# An antibody Fv against a ClpX-type ZB domain protein

A tryptophan set in a loop, with a glutamate and an arginine close behind it, is the landmark of this binding site. The target is a ClpX-type ZB domain-containing protein from a Phycisphaerae bacterium, and the sequence may represent just one domain.

Target sequence: MHRPGSDPQDMQPTDFLCDFCERPWSERTPFIEGHHGSCICGDCLSLAIVERRGGGTASSGSCTMCLEHREDLRWRSPRRDASICDRCIDQATTVFGKDRSIDWSPPAA

Starting antibody Fv: VH: EVQLVESGGGLVQPGGSLRLSCAASGFTFSFAAMHWVRQAPGKGLEWVGAISPYDGATNYADSVKGRFTISADTSKNTAYLQMNSLRAEDTAVYYCARVSHGSSFGPFSYWGQGTLVTVSS VL: DIQMTQSPSSLSASVGDRVTITCRASQVIDDYLAWYQQKPGKAPKLLIYAADRLQSGVPSRFSGSGSGTDFTLTISSLQPEDFATYYCQQRRVNSWTFGQGTKVEIK

The two are predicted to dock like this:
Amino acid sequence: MHRPGSDPQDMQPTDFLCDFCERPWSERTPFIEGHHGSCICGDCLSLAIVERRGGGTASSGSCTMCLEHREDLRWRSPRRDASICDRCIDQATTVFGKDRSIDWSPPAA
Amino acid sequence: EVQLVESGGGLVQPGGSLRLSCAASGFTFSFAAMHWVRQAPGKGLEWVGAISPYDGATNYADSVKGRFTISADTSKNTAYLQMNSLRAEDTAVYYCARVSHGSSFGPFSYWGQGTLVTVSS
Amino acid sequence: DIQMTQSPSSLSASVGDRVTITCRASQVIDDYLAWYQQKPGKAPKLLIYAADRLQSGVPSRFSGSGSGTDFTLTISSLQPEDFATYYCQQRRVNSWTFGQGTKVEIK
Repeated sequence: MHRPGSDPQDMQPTDFLCDFCERPWSERTPFIEGHHGSCICGDCLSLAIVERRGGGTASSGSCTMCLEHREDLRWRSPRRDASICDRCIDQATTVFGKDRSIDWSPPAA
Repeated sequence: EVQLVESGGGLVQPGGSLRLSCAASGFTFSFAAMHWVRQAPGKGLEWVGAISPYDGATNYADSVKGRFTISADTSKNTAYLQMNSLRAEDTAVYYCARVSHGSSFGPFSYWGQGTLVTVSS
Repeated sequence: DIQMTQSPSSLSASVGDRVTITCRASQVIDDYLAWYQQKPGKAPKLLIYAADRLQSGVPSRFSGSGSGTDFTLTISSLQPEDFATYYCQQRRVNSWTFGQGTKVEIK
């Protein structure tokens, strides 16, 4: 999501926020961008992966990242009304796992 | 692997136009920003501009603003640099660079080999 | 715009020497700083991001330090393949400014 008060004609790097924790983008924490400017940071993705292994939470709403409605288990943010579906977790994990330029790995089991 | 290939460089007269292409391959997502960086012969690196393919937002260096336009075709995983009103000072090797983390603002982890643009009568 | 000033502009050093290159920003950029290596006739290569994080595949003799406005790239034991020009880049604001470069020559 975009920081409130950002200029859509002159977006700065820190004007992009994680939809799940509101952290602004930084060089140390990679983001994945989804539909309509949605973002998940690496730390929130790690929590989603861990909690998915523990069973996750059923949700009937749309996924924040892809906007699709699914009956799948999801990770729900403890901080915001945002959720990420299994497909988006898998896609984001694949993107981050292929990028050797950032020190992010899926959490150990 | 991720690869970036620039094309479209060549000799052009002052006041002329040229369009560069940057084709990307090896990405799982097509939502990473594309940057253009140039280097005049014997000189340092100069950032030219960028496009976020996801929302289409563009930004340009003051030295090229109003003359250069960046666009993207996300279905082809390709960015374009349209250069108009070219000047001798625009003579450079033009690189495309891509952030790799699905973020519009990650480090420039991937670079093409560059394409030479020479502006001379 | 944020200006990036590198020092020195060039240097000569022997294989095995410790080499230090500095970069100064005209404004506070926290740790939003990258270092690139460029060999003659080649594209730049990312070495360091976030001021002190080593890019995957980069030899451990390279290190970065600093925050705020003053940053340092260090090569702990210079190798023949380290002959190159090194650039810093600020990444705090969307002008993405590079330093003017530091040429390292092996003697």

All structures and outcomes here come from computer prediction and scoring, with nothing measured at the bench. HC and LC mark the binder's heavy and light chains, each numbered sequentially, and residues without either label belong to the target.

In the starting model, HC F105 and LC Y32 lie against the tryptophan, W25, while the light chain pairs opposite charges with E27 and R28. CDR-H3 also reaches E33, D99 and S101. Each variant is compared with the working design, the best one so far.

## CDR-H1 and the light-chain face

What does HC F31->K do in CDR-H1? It brings no clear predicted gain or loss, and the starting design stays. Neither the aromatic ring nor the lysine keeps a steady contact with the target, which probably explains why so large a chemical change matters so little.

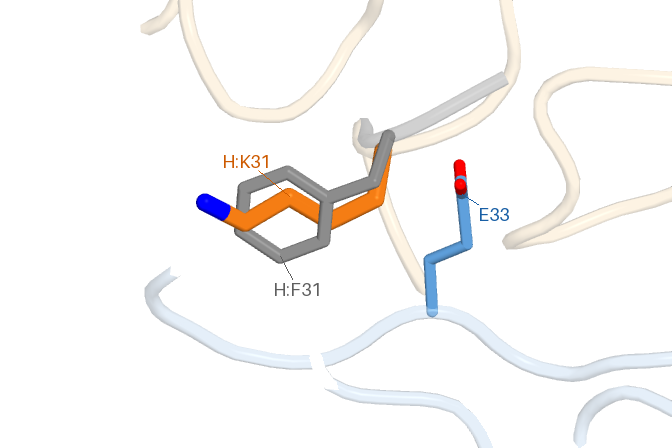
HC F31->K is shown with target E33, with the old side chain in gray, the new one in orange and target residues in blue. Each close-up shows one of several predicted models, with close polar atoms joined by dashes; the text follows the consensus of the predictions, so the two can differ.

How does LC R91->N fare in CDR-L3? It ranks far worse and is dropped. The arginine lies against E27 and forms a salt bridge with it, whereas the variant cannot be placed on the target with confidence. Asparagine is shorter and neutral, so the likely cause is the loss of both reach and charge.

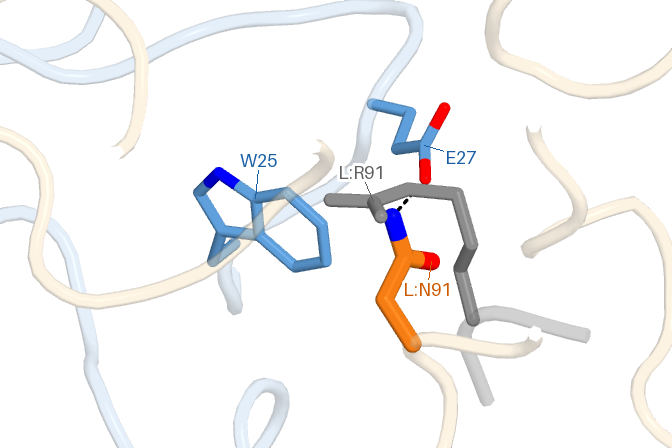
LC R91->N is shown with target W25 and E27.

What follows from LC V93->I in the same loop? The variant ranks about level and is not kept. Valine only grazes Q12 and P13, and so does isoleucine, so the extra carbon appears to find nothing to fill.

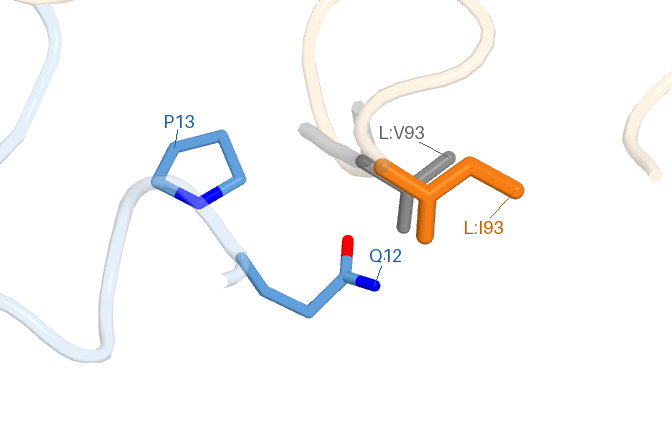
LC V93->I is shown with target Q12 and P13.

What happens when HC S100->G is paired with LC Y32->F? The result is a predicted gain, and the pair enters the working design. The CDR-H3 serine hydrogen-bonds to D99 and S101; glycine merely brushes that loop, and HC Y110 bonds to D99 instead. In CDR-L1, phenylalanine keeps the tyrosine's packing on T14, W25 and E27, so the hydroxyl looks dispensable. Neither mutation is tested alone, and the contacts do not clearly explain the gain.

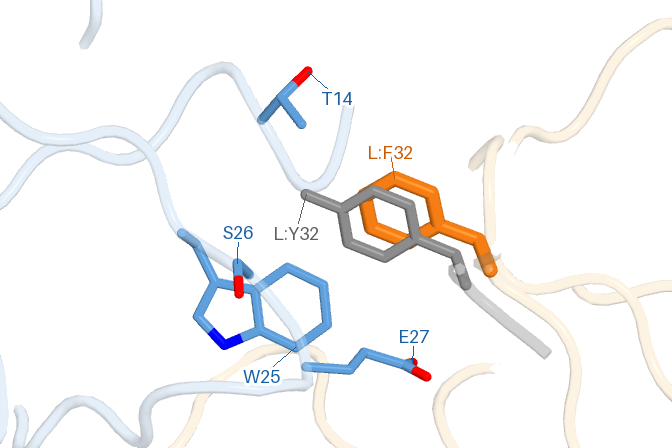
LC Y32->F is shown with target T14, W25, S26 and E27.

Where does LC Y49->D with LC N94->R rank? It falls far below the working design, with no reliable bound structure, and is discarded. The CDR-L3 asparagine hydrogen-bonds to D10 and the backbone of M11, a fit that a long arginine may be unable to copy. The framework tyrosine only skims E27 and D103, but aspartate would put a negative charge near those acids. Either mutation could be responsible.

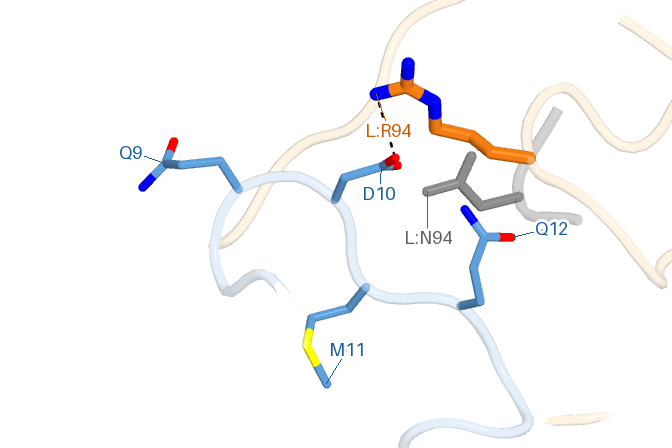
LC N94->R is shown with target Q9, D10, M11 and Q12.

## CDR-H3 and its light-chain neighbors

What comes of HC P107->K together with LC S56->Y? The pair is far inferior by the score, leaves the binding mode uncertain and is rejected. The proline has only a glancing contact with E27, as does the CDR-L2 serine with R100, so lost contacts explain little. Proline may hold CDR-H3 in shape, or the larger replacements may not fit.

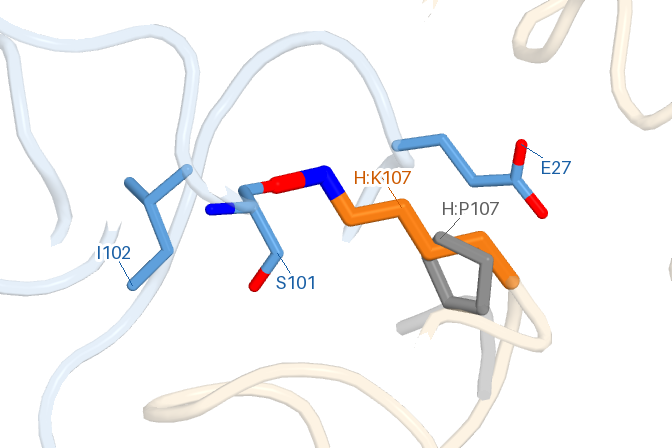
HC P107->K is shown with target E27, S101 and I102.

How does HC F31->K behave alongside HC F105->N? A large predicted loss follows, with no dependable placement, so the working design stands. HC F105 rests on P13, F16 and W25, a nonpolar patch that should suit a polar amide poorly. That makes asparagine the likelier cause, since the lysine was tolerated earlier. However, HC F31 now contacts E33 and G34, so its replacement may also matter.

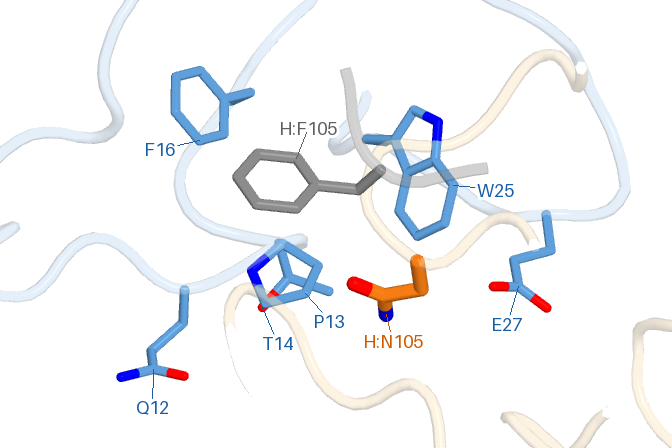
HC F105->N, laid onto the earlier design's pose, is shown with target Q12, P13, T14, F16, W25 and E27.

What is the effect of HC F105->M with LC Q55->S? The ranking hardly moves, and neither mutation is carried forward. Methionine covers the same P13, F16 and W25, suggesting that the patch needs a nonpolar partner but not necessarily a ring. In CDR-L2, serine gives up the glutamine's contact with S101, while LC Y49 settles on S101 and LC S56 on R100, perhaps in compensation.

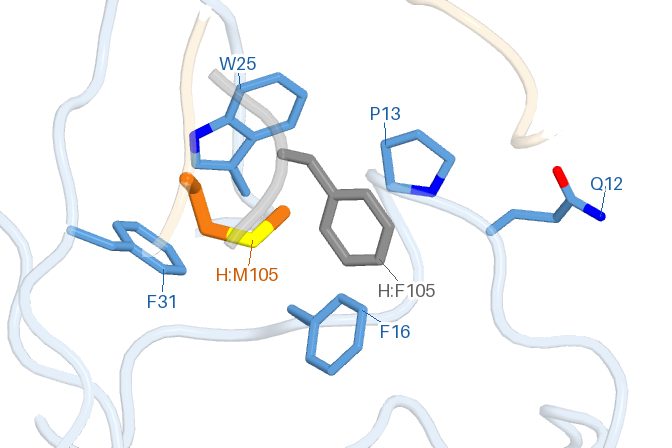
HC F105->M is shown with target Q12, P13, F16, W25 and F31.

How does HC G102->H combined with LC Q55->F compare? It is about equal by the score and is set aside. Where glycine lightly meets the target's F31 to E33 strand, histidine leans on I32 and makes a backbone hydrogen bond with E33. The phenylalanine keeps the S101 contact and adds R100, but the bond from HC Y110 to D99 disappears. Added contacts evidently need not add up to a predicted gain.

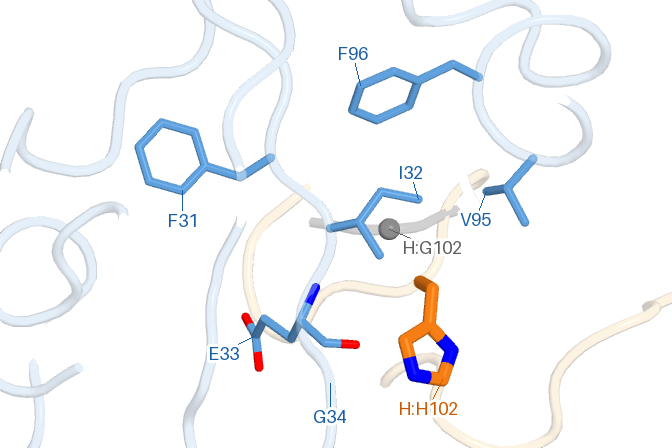
HC G102->H is shown with target F31, I32, E33, G34, V95 and F96.

What do HC Y110->F and LC R92->E do together? They rank much worse, yield no trustworthy complex and are dropped. Phenylalanine lacks the hydroxyl with which the tyrosine bonds to D99, although other variants lose that bond without a clear penalty. LC R92 sits loosely by Q12, P13 and T14, and glutamate reverses its charge next to LC R91, the partner of E27. That reversal may matter more, but the pair does not separate the causes.

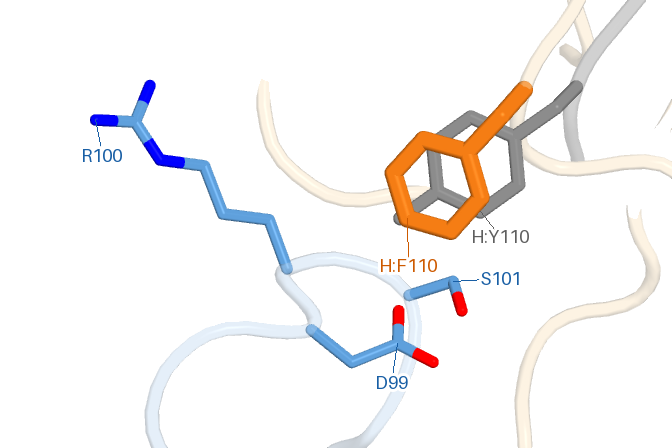
HC Y110->F is shown with target D99, R100 and S101.

What about LC R53->K in CDR-L2? The score is essentially unchanged, and arginine stays. Both residues put a positive charge close to the positive R28. Lysine adds a salt bridge with D103, possibly offset by the loss of the bond between HC Y110 and D99.

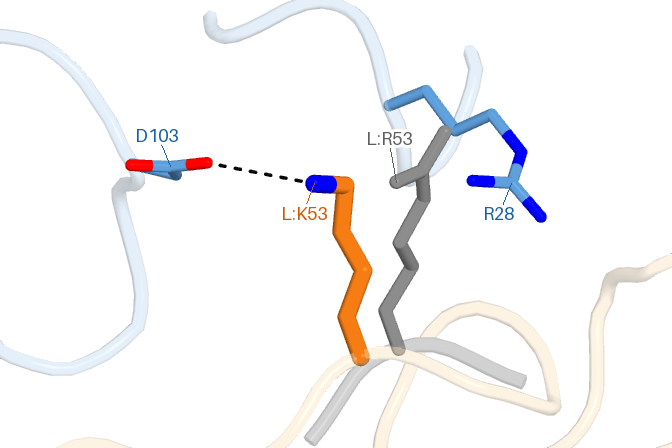
LC R53->K is shown with target R28 and D103.

How do HC G106->N and HC S109->G turn out? The predicted loss is large, no convincing pose emerges, and both are rejected. The glycine lies just within reach of W25 and E27, and the serine of S101, but such light contacts do not account for the result. Asparagine may crowd the interface, or moving a glycine may reshape CDR-H3.

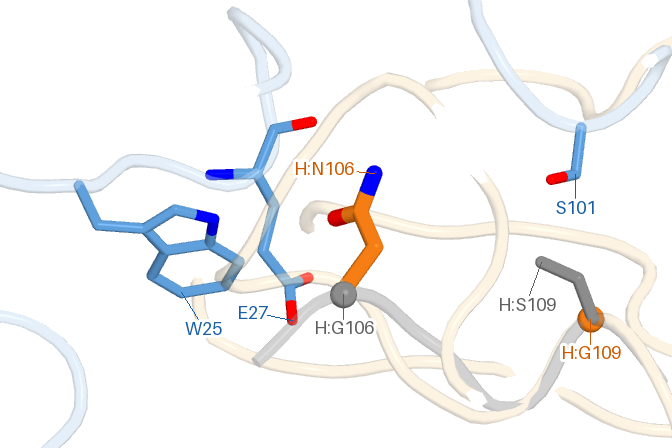
HC G106->N and HC S109->G, laid onto the earlier design's pose, are shown with target W25, E27 and S101.

## The heavy chain around E33 and W25

What results from HC Y54->R with HC H101->G? This pair is far superior by the score and becomes the working design. The CDR-H2 tyrosine rests on F16 and G37, whereas arginine lies on E33 and G34 and hydrogen-bonds to their backbone. Glycine sheds the histidine's packing on V95 and D99 but keeps its backbone bond to D99. Removing that bulk may let the heavy chain settle better, though this variant alone cannot assign the credit.

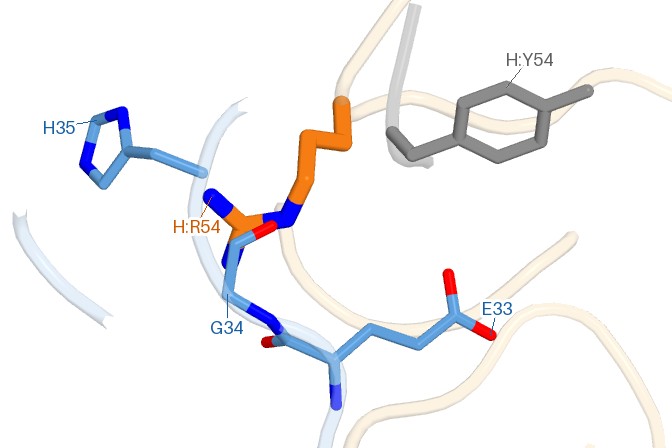
HC Y54->R, with the old binder laid onto the new pose, is shown with target E33, G34 and H35.

What happens with the reversal HC R54->Y plus LC D52->E? The variant ranks much the same, so the working design is retained. Tyrosine now also sits on E33 and G34, without the arginine's hydrogen bonds. The CDR-L2 glutamate preserves the aspartate's salt bridge with R28 and adds some packing. This points to HC G101 as the main source of the preceding predicted gain, unless the glutamate masks a cost of losing arginine.

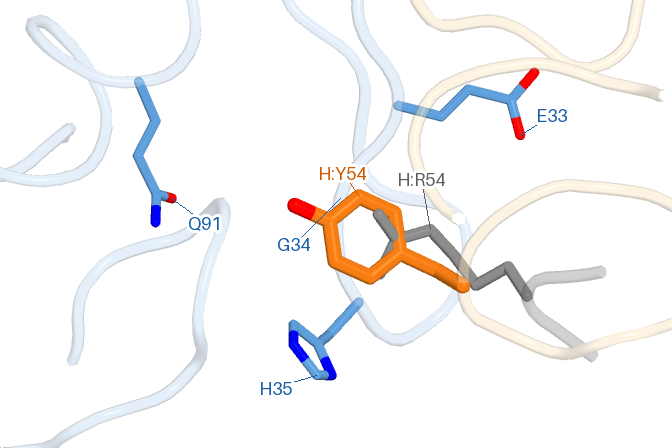
HC R54->Y is shown with target E33, G34, H35 and Q91.

How does HC F105->V perform? It ranks better and is adopted. Valine loses the ring's contact with Q12 but still meets P13, F16 and W25. Beside it, HC S103 now reaches the target's F31 and HC S104 reaches F16, while LC N94 gains a hydrogen bond to Q12. A compact nonpolar side chain probably lets the loop sit closer, a reading consistent with the methionine and asparagine variants.

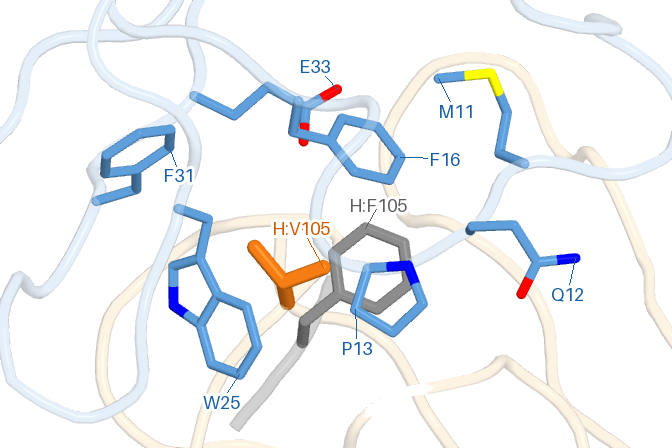
HC F105->V is shown with target M11, Q12, P13, F16, W25, F31 and E33.

## What this target wants

The best design overall carries HC Y54->R, HC S100->G, HC H101->G, HC F105->V and LC Y32->F. It ranks far better than the start, and its interface is predicted with confidence.

Final sequence: VH: EVQLVESGGGLVQPGGSLRLSCAASGFTFSFAAMHWVRQAPGKGLEWVGAISPRDGATNYADSVKGRFTISADTSKNTAYLQMNSLRAEDTAVYYCARVGGGSSVGPFSYWGQGTLVTVSS VL: DIQMTQSPSSLSASVGDRVTITCRASQVIDDFLAWYQQKPGKAPKLLIYAADRLQSGVPSRFSGSGSGTDFTLTISSLQPEDFATYYCQQRRVNSWTFGQGTKVEIK

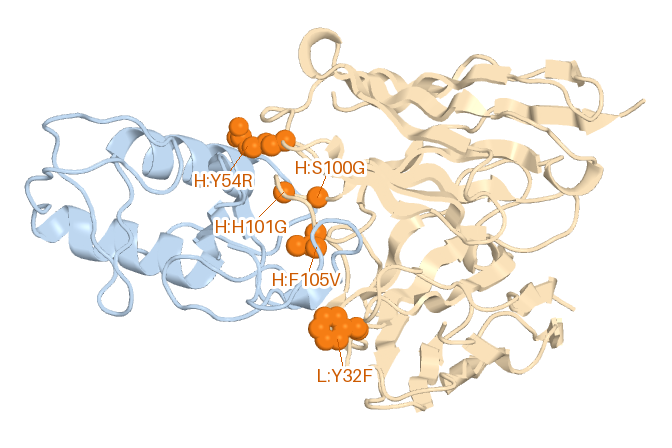
The whole final complex is shown with the target in pale blue, the binder in pale orange and the side chains that differ from the start as orange spheres.

The predictions favor nonpolar cover around W25: compact HC V105 against P13, F16 and W25, with aromatic LC F32 alongside. They favor a long, positive LC R91 facing E27, and the best model answers R28 with the acidic LC D31 and LC D52. Hydrogen bonds complete the interface, from LC N94 to the D10 to Q12 stretch and from CDR-H3 to E33, D99 and S101. Glycines at HC 100 and HC 101 are favored, although each arrives with a second mutation. HC 54 appears to accept arginine or tyrosine.

The clearest thing to avoid is a short, neutral replacement for LC R91. Evidence from paired mutations also argues against a polar residue at HC 105, new negative charge at LC 49 or LC 92, a long side chain at LC 94, and disturbing HC G106 or HC P107. On this target, the predictions tend to reward a slimmer CDR-H3 more than added bulk.